# Fitting a minibinder to the helix and sheet of a ribosomal subunit interface protein

A phenylalanine juts from a helix crowded with charged side chains, an oily ring with arginines and an aspartate for neighbours. It belongs to our target, a ribosomal subunit interface protein from Paraburkholderia. The binder is a 64-residue minibinder whose two helices lie across this helix and the neighbouring sheet.

Target sequence: MEISIHTSGLHLSRTESDALREHVHKRIKETFARIARRISHVTVHLEDVDGPRGGHAMHCLMKVGIGGATAALAQGRDRNLFALVNRVSACAAGNTLKRLKRRIDTAAFRRNSGLARDEQALSEQAREPSEPTV

Starting binder: SMSLRGLFKFVMAEYRKELKELRAFAKSKDLSKEDRKKARKQFRELRKEMISQRKWFKENLKAQ

In silico complex, binder last:
Amino acid sequence: MEISIHTSGLHLSRTESDALREHVHKRIKETFARIARRISHVTVHLEDVDGPRGGHAMHCLMKVGIGGATAALAQGRDRNLFALVNRVSACAAGNTLKRLKRRIDTAAFRRNSGLARDEQALSEQAREPSEPTV
Amino acid sequence: SMSLRGLFKFVMAEYRKELKELRAFAKSKDLSKEDRKKARKQFRELRKEMISQRKWFKENLKAQ
């Protein structure tokens, strides 16, 4: 499971930035530990959306790659950066589990639908036997 | 990086694709009654998720 962290407009000291990155890594590893084999990557975007004085609202977008083209997404805003990461991680985990369950169910639907068509095709073929190949 | 509006359009399009497929399975004569019921349940759950995400995007697009 690969983790990428992208920040924009965060005015953090070097120490604060290192603490944030360590927190994000730890939180994601804990949150996704049970399903880590199913996850190819987690991308975290953090940005300061207010910029003006008086507000320090931060935006977090988390993308969880679960194979193929699909990804689970979670987003949030908060003034507390660490609480923001915690809440968005929890939302992302829930969305990831729902998508994984849905993919399993959909794959079964496709298999069962294909088997029904194959059985019907074989039955129709047996009713009209093919010509001898000799 | 992708804009918030662009991300919104992409995410909604993905939800619509998945919902369309689940709806088709829920009505499919090729599936058992139990599988059709399961597909219908998955459809309802995914639609709730889509509505929640749409609300979040609209609120955050207004804030910009």
């Amino acid at each position: 499971m690969e983790i990428s962290i992208h920040t924009s407009g965060l005015h953090l000291s070097r120490t604060e930035s290192d603490a944030l990155r360590e927190h994000v890594h730890k939180r994601i590893k804990e949150t996704f530990a049970r399903i880590a084999r199913r996850i190819s990557h987690v991308t975290v975007h953090l940005e300061d959306v207010d910029g003006p004085r008086g507000g320090h609202a931060m935006h977090c977008l988390m993308k969880v790659g679960i194979g193929g083209a699909t990804a689970a997404l979670a987003q949030g805003r908060d003034r507390n950066l660490f609480a923001l990461v915690n809440r968005v991680s929890a939302c992302a985990a829930g969305n990831t589990l729902k998508r994984l369950k849905r993919r399993i169910d959909t794959a079964a639907f496709r298999r069962n639908s294909g088997l029904a068509r194959d059985e019907q095709a074989l039955s129709e073929q047996a009713r009209e036997p093919s010509e001898p190949t000799v | 990086s992708m804009s918030l509006r662009g991300l919104f359009k992409f995410v909604m399009a993905e939800y619509r694709k998945e919902l369309k497929e689940l709806r088709a399975f829920a009505k499919s004569k090729d599936l058992s009654k139990e599988d059709r019921k399961k597909a219908r349940k998955q459809f309802r759950e995914l639609r709730k998720e889509m509505i929640s995400q749409r609300k979040w995007f609209k609120e955050n697009l207004k804030a910009q």

Every structure and every effect on binding described here is computed, not measured. Each mutant is built on the best design so far and compared with it.

## Around the target's Asp105 and Phe109

The first mutant changes the binder's glutamine 42 to asparagine. The glutamine, in the second helix, rests against the target's Arg102 and hydrogen-bonds to Asp105. The predicted outcome is a gain of affinity, and the mutation is carried forward. Asn42 keeps the same partners, while the binder's Leu22 now meets the target's Phe109. An amide that is one carbon shorter may let the helices settle closer together.

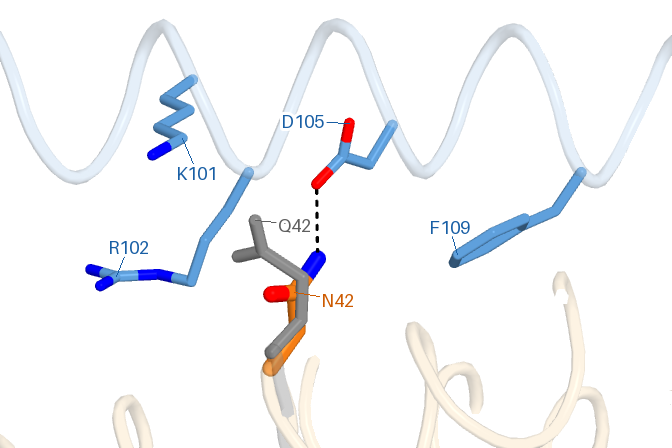
Glutamine 42 to asparagine, with the old side chain in gray, the new one in orange, and the target's Lys101, Arg102, Asp105 and Phe109 in blue. Only one of the repeated predictions is pictured each time, with dashes for its possible hydrogen bonds; a bond that most other predictions lack is treated as absent in the text.

At the same spot, beside the target's Arg102 and Asp105, the next mutant takes asparagine 42 to lysine. Binding drops sharply, according to the model, which can no longer place the binder reliably. Lysine could in principle pair with the aspartate, but its length and the nearby arginine's positive charge probably count against it.

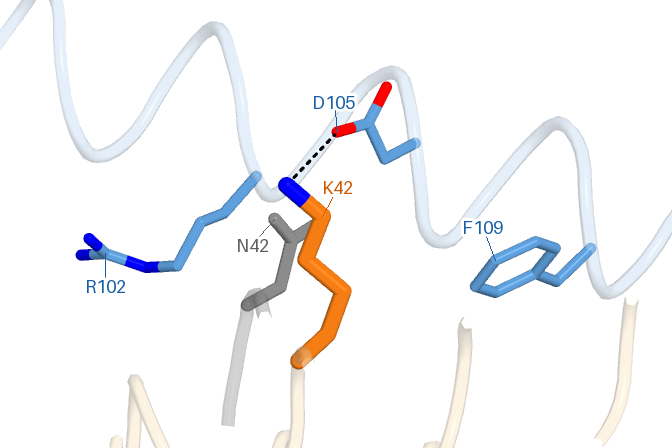
Asparagine 42 to lysine, beside the target's Arg102, Asp105 and Phe109.

One helical turn back, changing lysine 38 to alanine trims a side chain that lies against the target's Asp105 and Phe109. This mutant is predicted to be strongly affinity-lowering. Ala38 still touches the ring but not the aspartate, the binder shifts, and its Leu22 comes away from Phe109. The lysine's reach and positive charge may both help hold the helix in register.

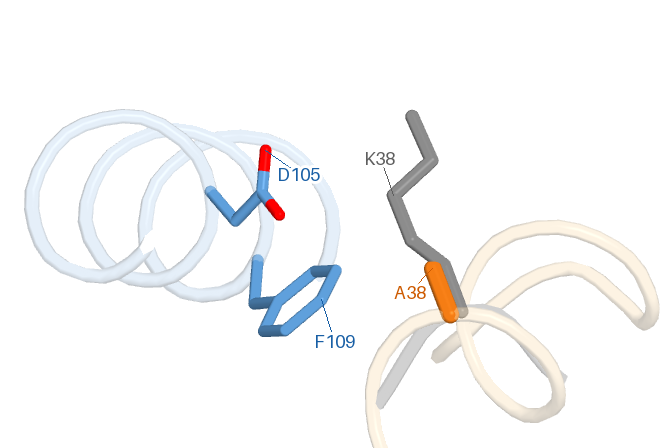
Lysine 38 to alanine, with the target's Asp105 and Phe109.

Another turn back comes aspartate 35 to arginine. The aspartate sits against the target's Phe109 and hydrogen-bonds to Asn112. With arginine installed, the design is expected to be a far inferior binder. No dependable arrangement of the complex emerges, but a long, positive side chain is plausibly a poor fit beside such an arginine-rich helix.

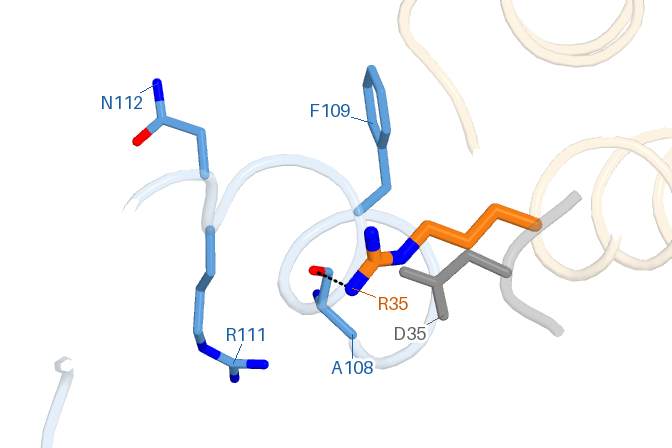
Aspartate 35 to arginine, near the target's Ala108, Phe109, Arg111 and Asn112.

## The sheet and the target's Arg102

A double mutant changes leucine 7 to glutamine and glutamate 49 to methionine. Leu7, in the binder's first helix, leans on Leu61 and Lys63 in the target's sheet, while Glu49, in the second, forms a salt bridge with the target's Arg102. The prediction is a large loss of affinity, with the binder's position left uncertain. Methionine cannot form that bridge, which is one possible cause, but the two mutations are not tested separately.

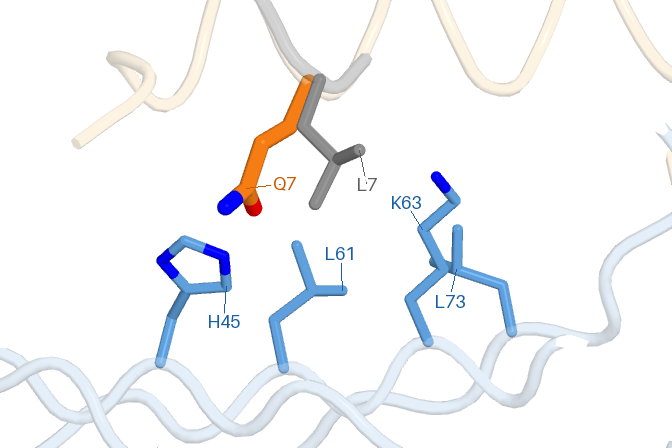
Leucine 7 to glutamine, laid onto the earlier design's pose, with the target's His45, Leu61, Lys63 and Leu73.

## The pocket for the target's Phe109

The binder's Ala39 sets its methyl group against the target's Phe109, and the next mutation is alanine 39 to leucine. Modelled binding falls steeply, and no convincing complex forms. Leucine is often a good partner for an aromatic ring, so the likely problem is lack of room.

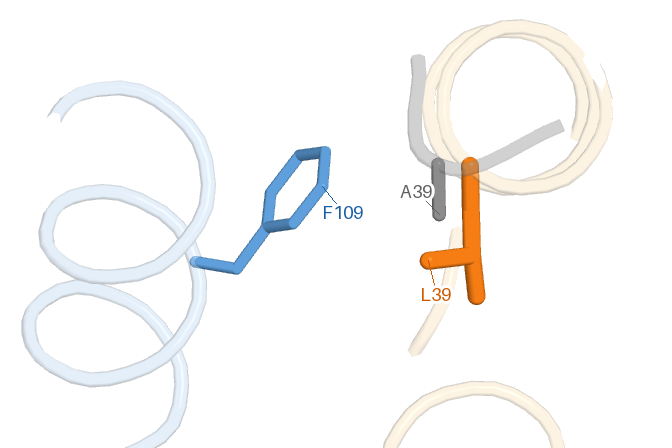
Alanine 39 to leucine, facing the target's Phe109.

Across the pocket, leucine 22 to serine alters a residue that touches the same ring from the binder's first helix. The prediction classes this mutant as affinity-lowering. Ser22 makes no lasting contact with the target. The binder's Phe25 picks up the target's Thr106, and its Glu49 bridges to the target's Arg99, but these apparently do not repay the loss of a hydrophobic wall beside the ring.

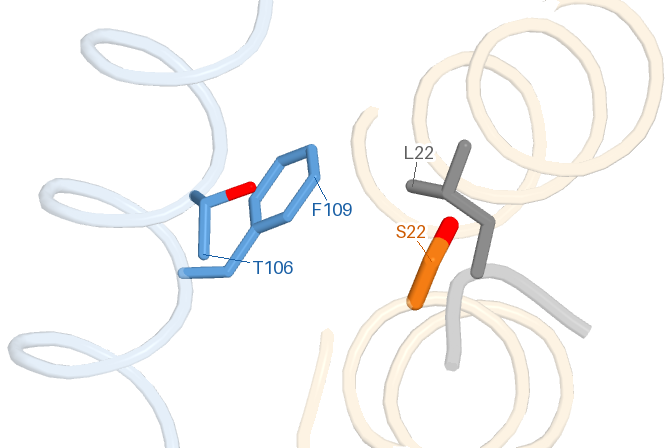
Leucine 22 to serine, with the target's Thr106 and Phe109.

Back at the methyl group facing the target's Phe109, the next mutant changes alanine 39 to valine. With valine in place, the design is predicted to be a much poorer binder, and its placement is again unreliable. Valine is smaller than leucine but branches right beside the backbone, and even that bulk seems to be too much.

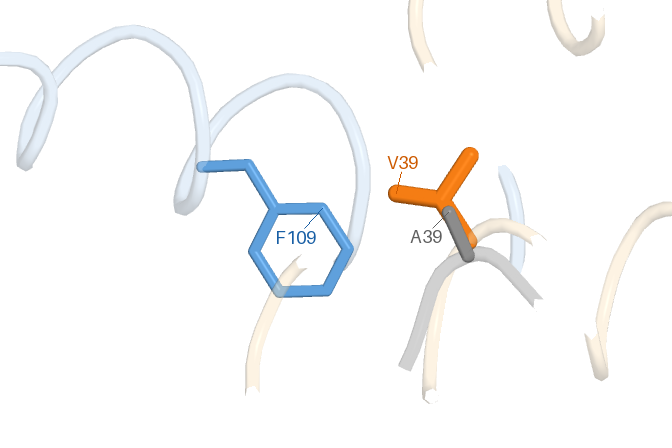
Alanine 39 to valine, next to the target's Phe109.

## The binder's first helix and N-terminus

Changing tyrosine 15 to threonine replaces a large ring on the first helix that only grazes the target's Arg99. The computed outcome is a gain of affinity, and Thr15 joins Asn42 in the best design so far. The threonine hydrogen-bonds to Arg99. Further along, the binder's Leu4, Leu7 and Phe8 gain contacts with the target's His45, Thr43 and Leu73, respectively, suggesting that the smaller residue lets this helix lie closer to the sheet.

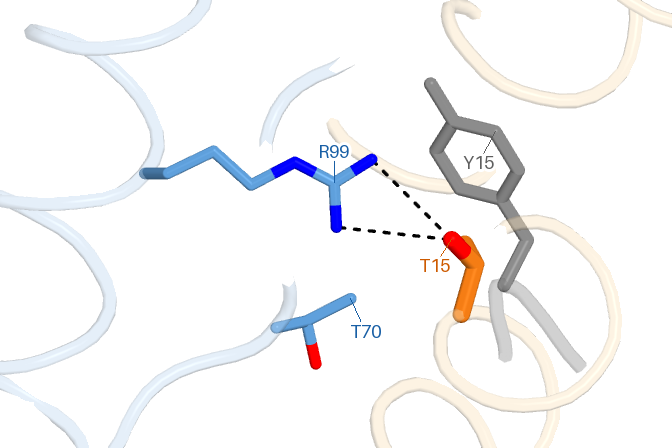
Tyrosine 15 to threonine, with the target's Thr70 and Arg99.

At the binder's tip, serine 1 to threonine adds a methyl group to a residue that just brushes the target's His6. Binding holds about steady in the model, and serine stays. Thr1 makes the same glancing contact, so this end of the chain probably contributes little.

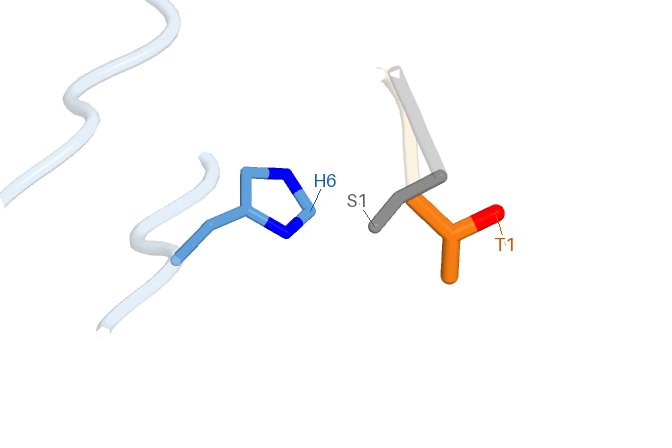
Serine 1 to threonine, near the target's His6.

## Along the target's helix and across to the sheet

Next, alanine 39 to methionine puts a flexible, unbranched chain where the methyl group meets the target's Phe109. The mutant is computed to be strongly affinity-lowering. Met39 reaches Asp105 as well as the ring, and the binder's Phe25 and Leu46 gain the target's Thr106 and Arg99. However, the binder's Leu7, Glu18 and Leu31 lose their contacts with the target's Thr43, Thr70 and Asn112. As with leucine and valine, the extra volume appears to disturb a close fit.

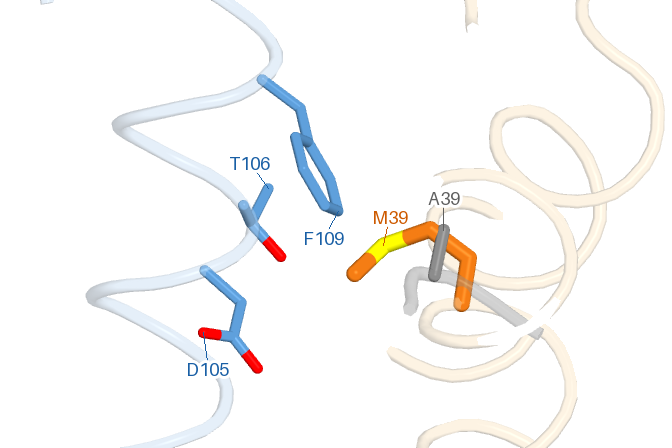
Alanine 39 to methionine, among the target's Asp105, Thr106 and Phe109.

Another mutant pairs leucine 4 to phenylalanine with leucine 46 to tyrosine. Leu4 lies on the target's His45 and Leu61, and Leu46, in the second helix, on the target's Arg102. With both rings installed, the design is expected to be a roughly equivalent binder, and neither is kept. Phe4 spreads onto the target's Glu47, His59 and Cys60, and Tyr46 adds Arg99. Losses elsewhere, including the salt bridge from the binder's Glu21 to the target's Arg110, may cancel any benefit.

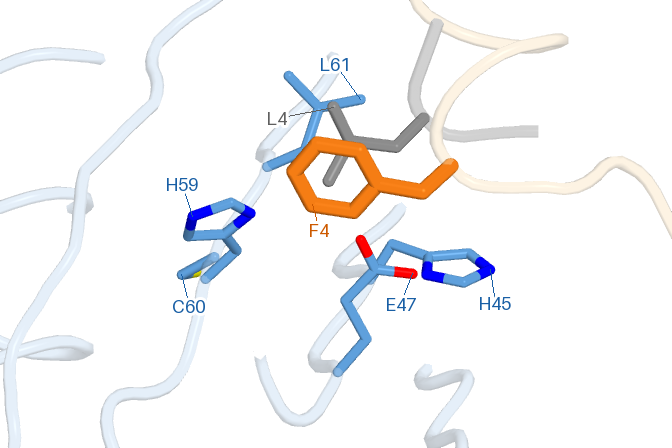
Leucine 4 to phenylalanine, over the target's His45, Glu47, His59, Cys60 and Leu61.

Aspartate 35 to tryptophan and lysine 38 to isoleucine also come together. Both original residues flank the target's Phe109, the aspartate hydrogen-bonding to Asn112 and the lysine touching Asp105. The predicted result is a large loss of affinity. Trp35 covers the target's Ala108, Phe109 and Asn112 without the hydrogen bond, and Ile38 touches only the ring. The blame cannot be divided, but the earlier single mutants also suggest that these polar contacts matter.

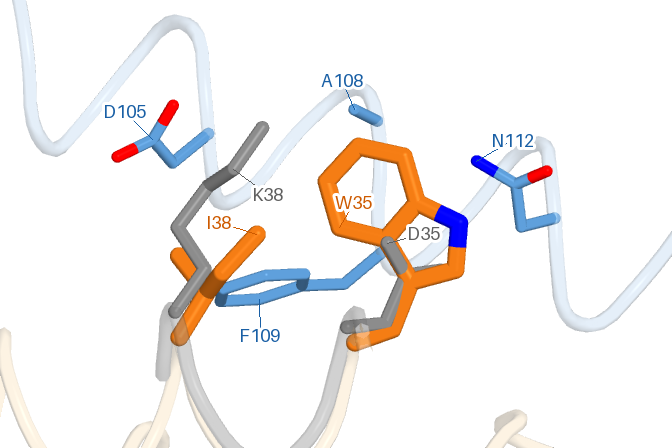
Aspartate 35 to tryptophan and lysine 38 to isoleucine, with the target's Asp105, Ala108, Phe109 and Asn112.

In the loop between the binder's helices, aspartate 30 to tyrosine replaces a residue that touches the target's Ser113 and forms a salt bridge with Arg117. Predicted binding stays about level, so the aspartate remains. Tyr30 lies along the target's Ser113, Ala116, Arg117 and Gln120, hydrogen-bonding to the last. This looks like an even trade for the salt bridge.

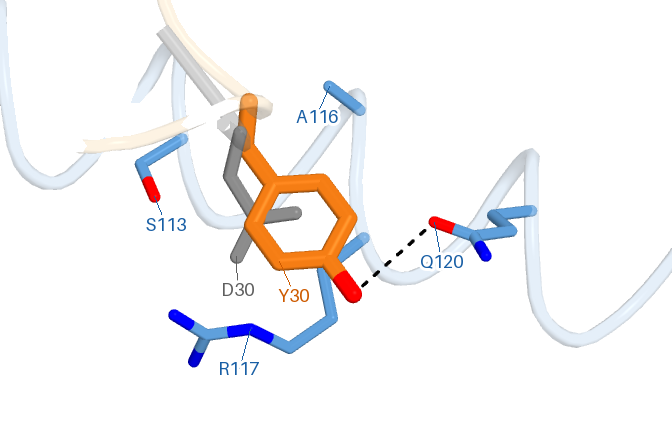
Aspartate 30 to tyrosine, alongside the target's Ser113, Ala116, Arg117 and Gln120.

## The face of the sheet and the neighbouring arginines

The next mutant changes leucine 7 to asparagine and tryptophan 56 to lysine. Leu7 now rests on the target's Thr43, His45 and Leu61, while Trp56, in the second helix, covers the target's His59, Gln75 and Gly76. The pair is predicted to be affinity-enhancing, and both mutations are carried forward.

Asn7 hydrogen-bonds to the target's His45 and Lys63, and Lys56 keeps only the contact with Gln75. The binder's Phe10 and Glu14 reach the target's Ala69, although hydrogen bonds to the target's Thr70 and the backbone of Leu73 are lost. A short amide may suit this partly polar sheet, but either mutation could be responsible for the gain.

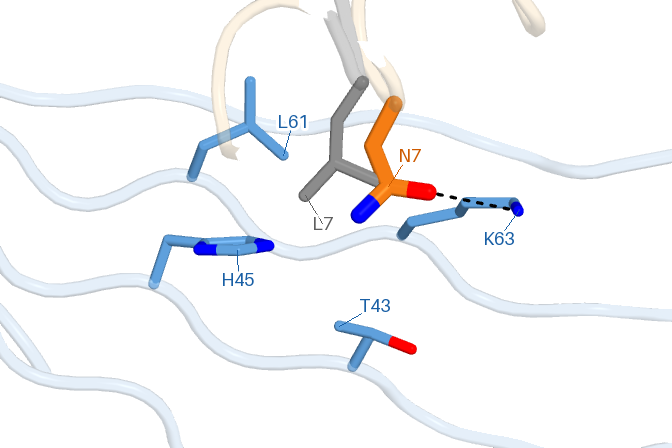
Leucine 7 to asparagine, with the target's Thr43, His45, Leu61 and Lys63.

Glutamate 49 to lysine reverses the charge of a binder residue that now touches the target's Asn95 and bridges to Arg99 and Arg102. With lysine installed, the design is predicted to be a far weaker binder. The model finds no trustworthy way to dock it, most likely because attraction to the arginines has become repulsion.

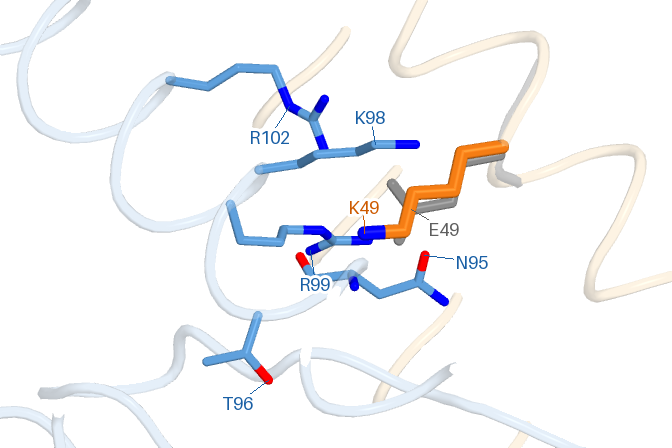
Glutamate 49 to lysine, laid onto the earlier design's pose, near the target's Asn95, Lys98, Arg99 and Arg102.

Near the end of the second helix, asparagine 60 to threonine alters a residue that lies against the target's His59 and hydrogen-bonds to it. The prediction is essentially no change in affinity, and asparagine is retained. Thr60 loses the hydrogen bond but touches the target's Val49 as well as His59. The binder's Ala63 also reaches Val49, while its Phe57 leaves the sheet, so gains and losses seem to balance.

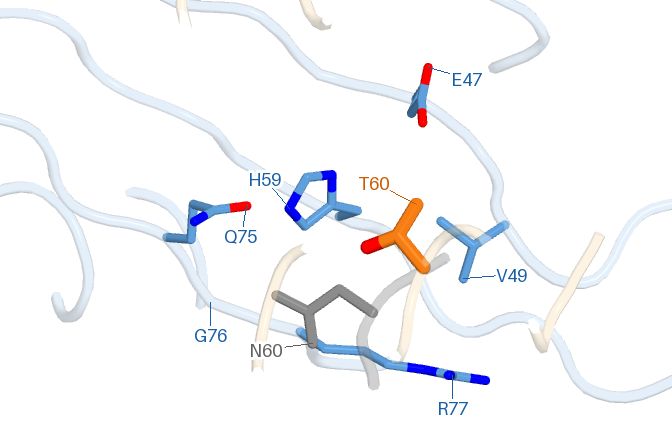
Asparagine 60 to threonine, with the target's Val49, His59, Gln75 and Arg77.

Asparagine 42 to arginine returns to the amide that touches the target's Arg102 and hydrogen-bonds to Asp105. Binding drops heavily in the model, leaving no well-defined complex. This echoes the lysine mutant and suggests that a long, positive side chain does not fit beside the target's Lys101 and Arg102.

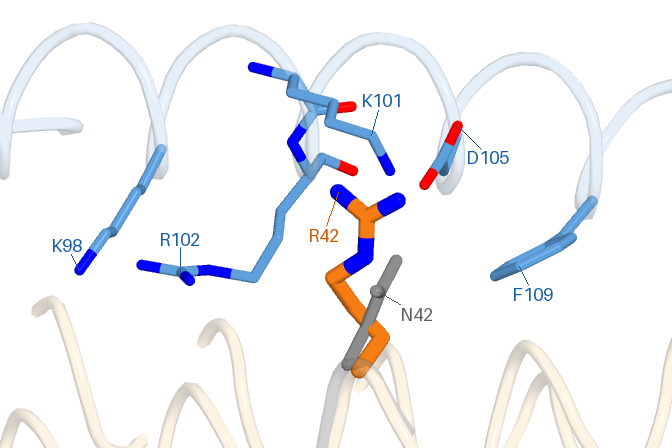
Asparagine 42 to arginine, laid onto the earlier design's pose, among the target's Lys98, Lys101, Arg102, Asp105 and Phe109.

Phenylalanine 10 to arginine is combined with phenylalanine 57 to tryptophan. The binder's Phe10 lies against the target's Lys63 and Ala69, and its Phe57 against the target's His59 and Gln75. This mutant is modelled as affinity-lowering. Trp57 keeps the same partners, whereas Arg10 brings a positive charge close to Lys63. The binder's Glu21 and Leu22 also lose hold of the target's Arg110 and Phe109. Repulsion is a reasonable suspect, though the larger ring may contribute too.

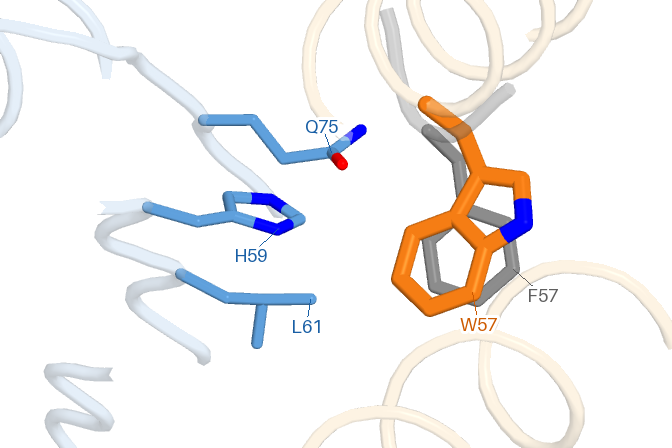
Phenylalanine 57 to tryptophan, over the target's His59, Leu61 and Gln75.

## The whole interface

The best design overall carries glutamine 42 to asparagine, tyrosine 15 to threonine, leucine 7 to asparagine and tryptophan 56 to lysine. It ranks far above the start in predicted binding, and its interface is modelled with confidence.

Final binder: SMSLRGNFKFVMAETRKELKELRAFAKSKDLSKEDRKKARKNFRELRKEMISQRKKFKENLKAQ

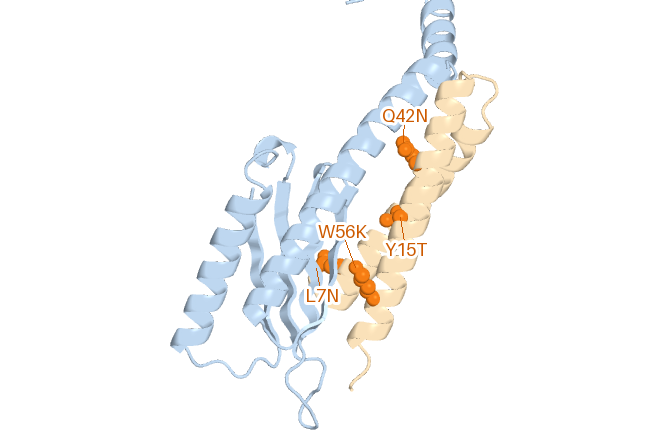
The final complex, with the target in pale blue, the binder in pale orange, and the side chains that differ from the start as orange spheres.

The predictions favor a snug pocket around the target's Phe109, lined by the binder's Leu22, Phe25, Leu31 and Ala39. Position 22 does better with leucine than with a small polar residue, while position 39 needs to stay small, since valine, leucine and methionine all fare far worse. At the rim, they favor the binder's Asp35 and Lys38, which touch the ring while reaching the target's Asn112 and Asp105.

Facing the target's Arg99 and Arg102, the preference is for acidic or short polar side chains: glutamate at binder position 49, asparagine at 42 and threonine at 15. On the sheet, the favored binder mixes hydrophobic contacts from Leu4, Phe8, Phe10, Val11 and Phe57 with the polar Asn7 and Lys56, which are supported only as a pair. Binder positions 1, 30 and 60 tolerate the substitutions tried, as do 4 and 46 when changed together.

The predictions argue against positive charge at binder positions 35, 42 and 49, and possibly 10. They also give no reason to add bulk simply to touch more of the target, because larger side chains that gain contacts here at best break even.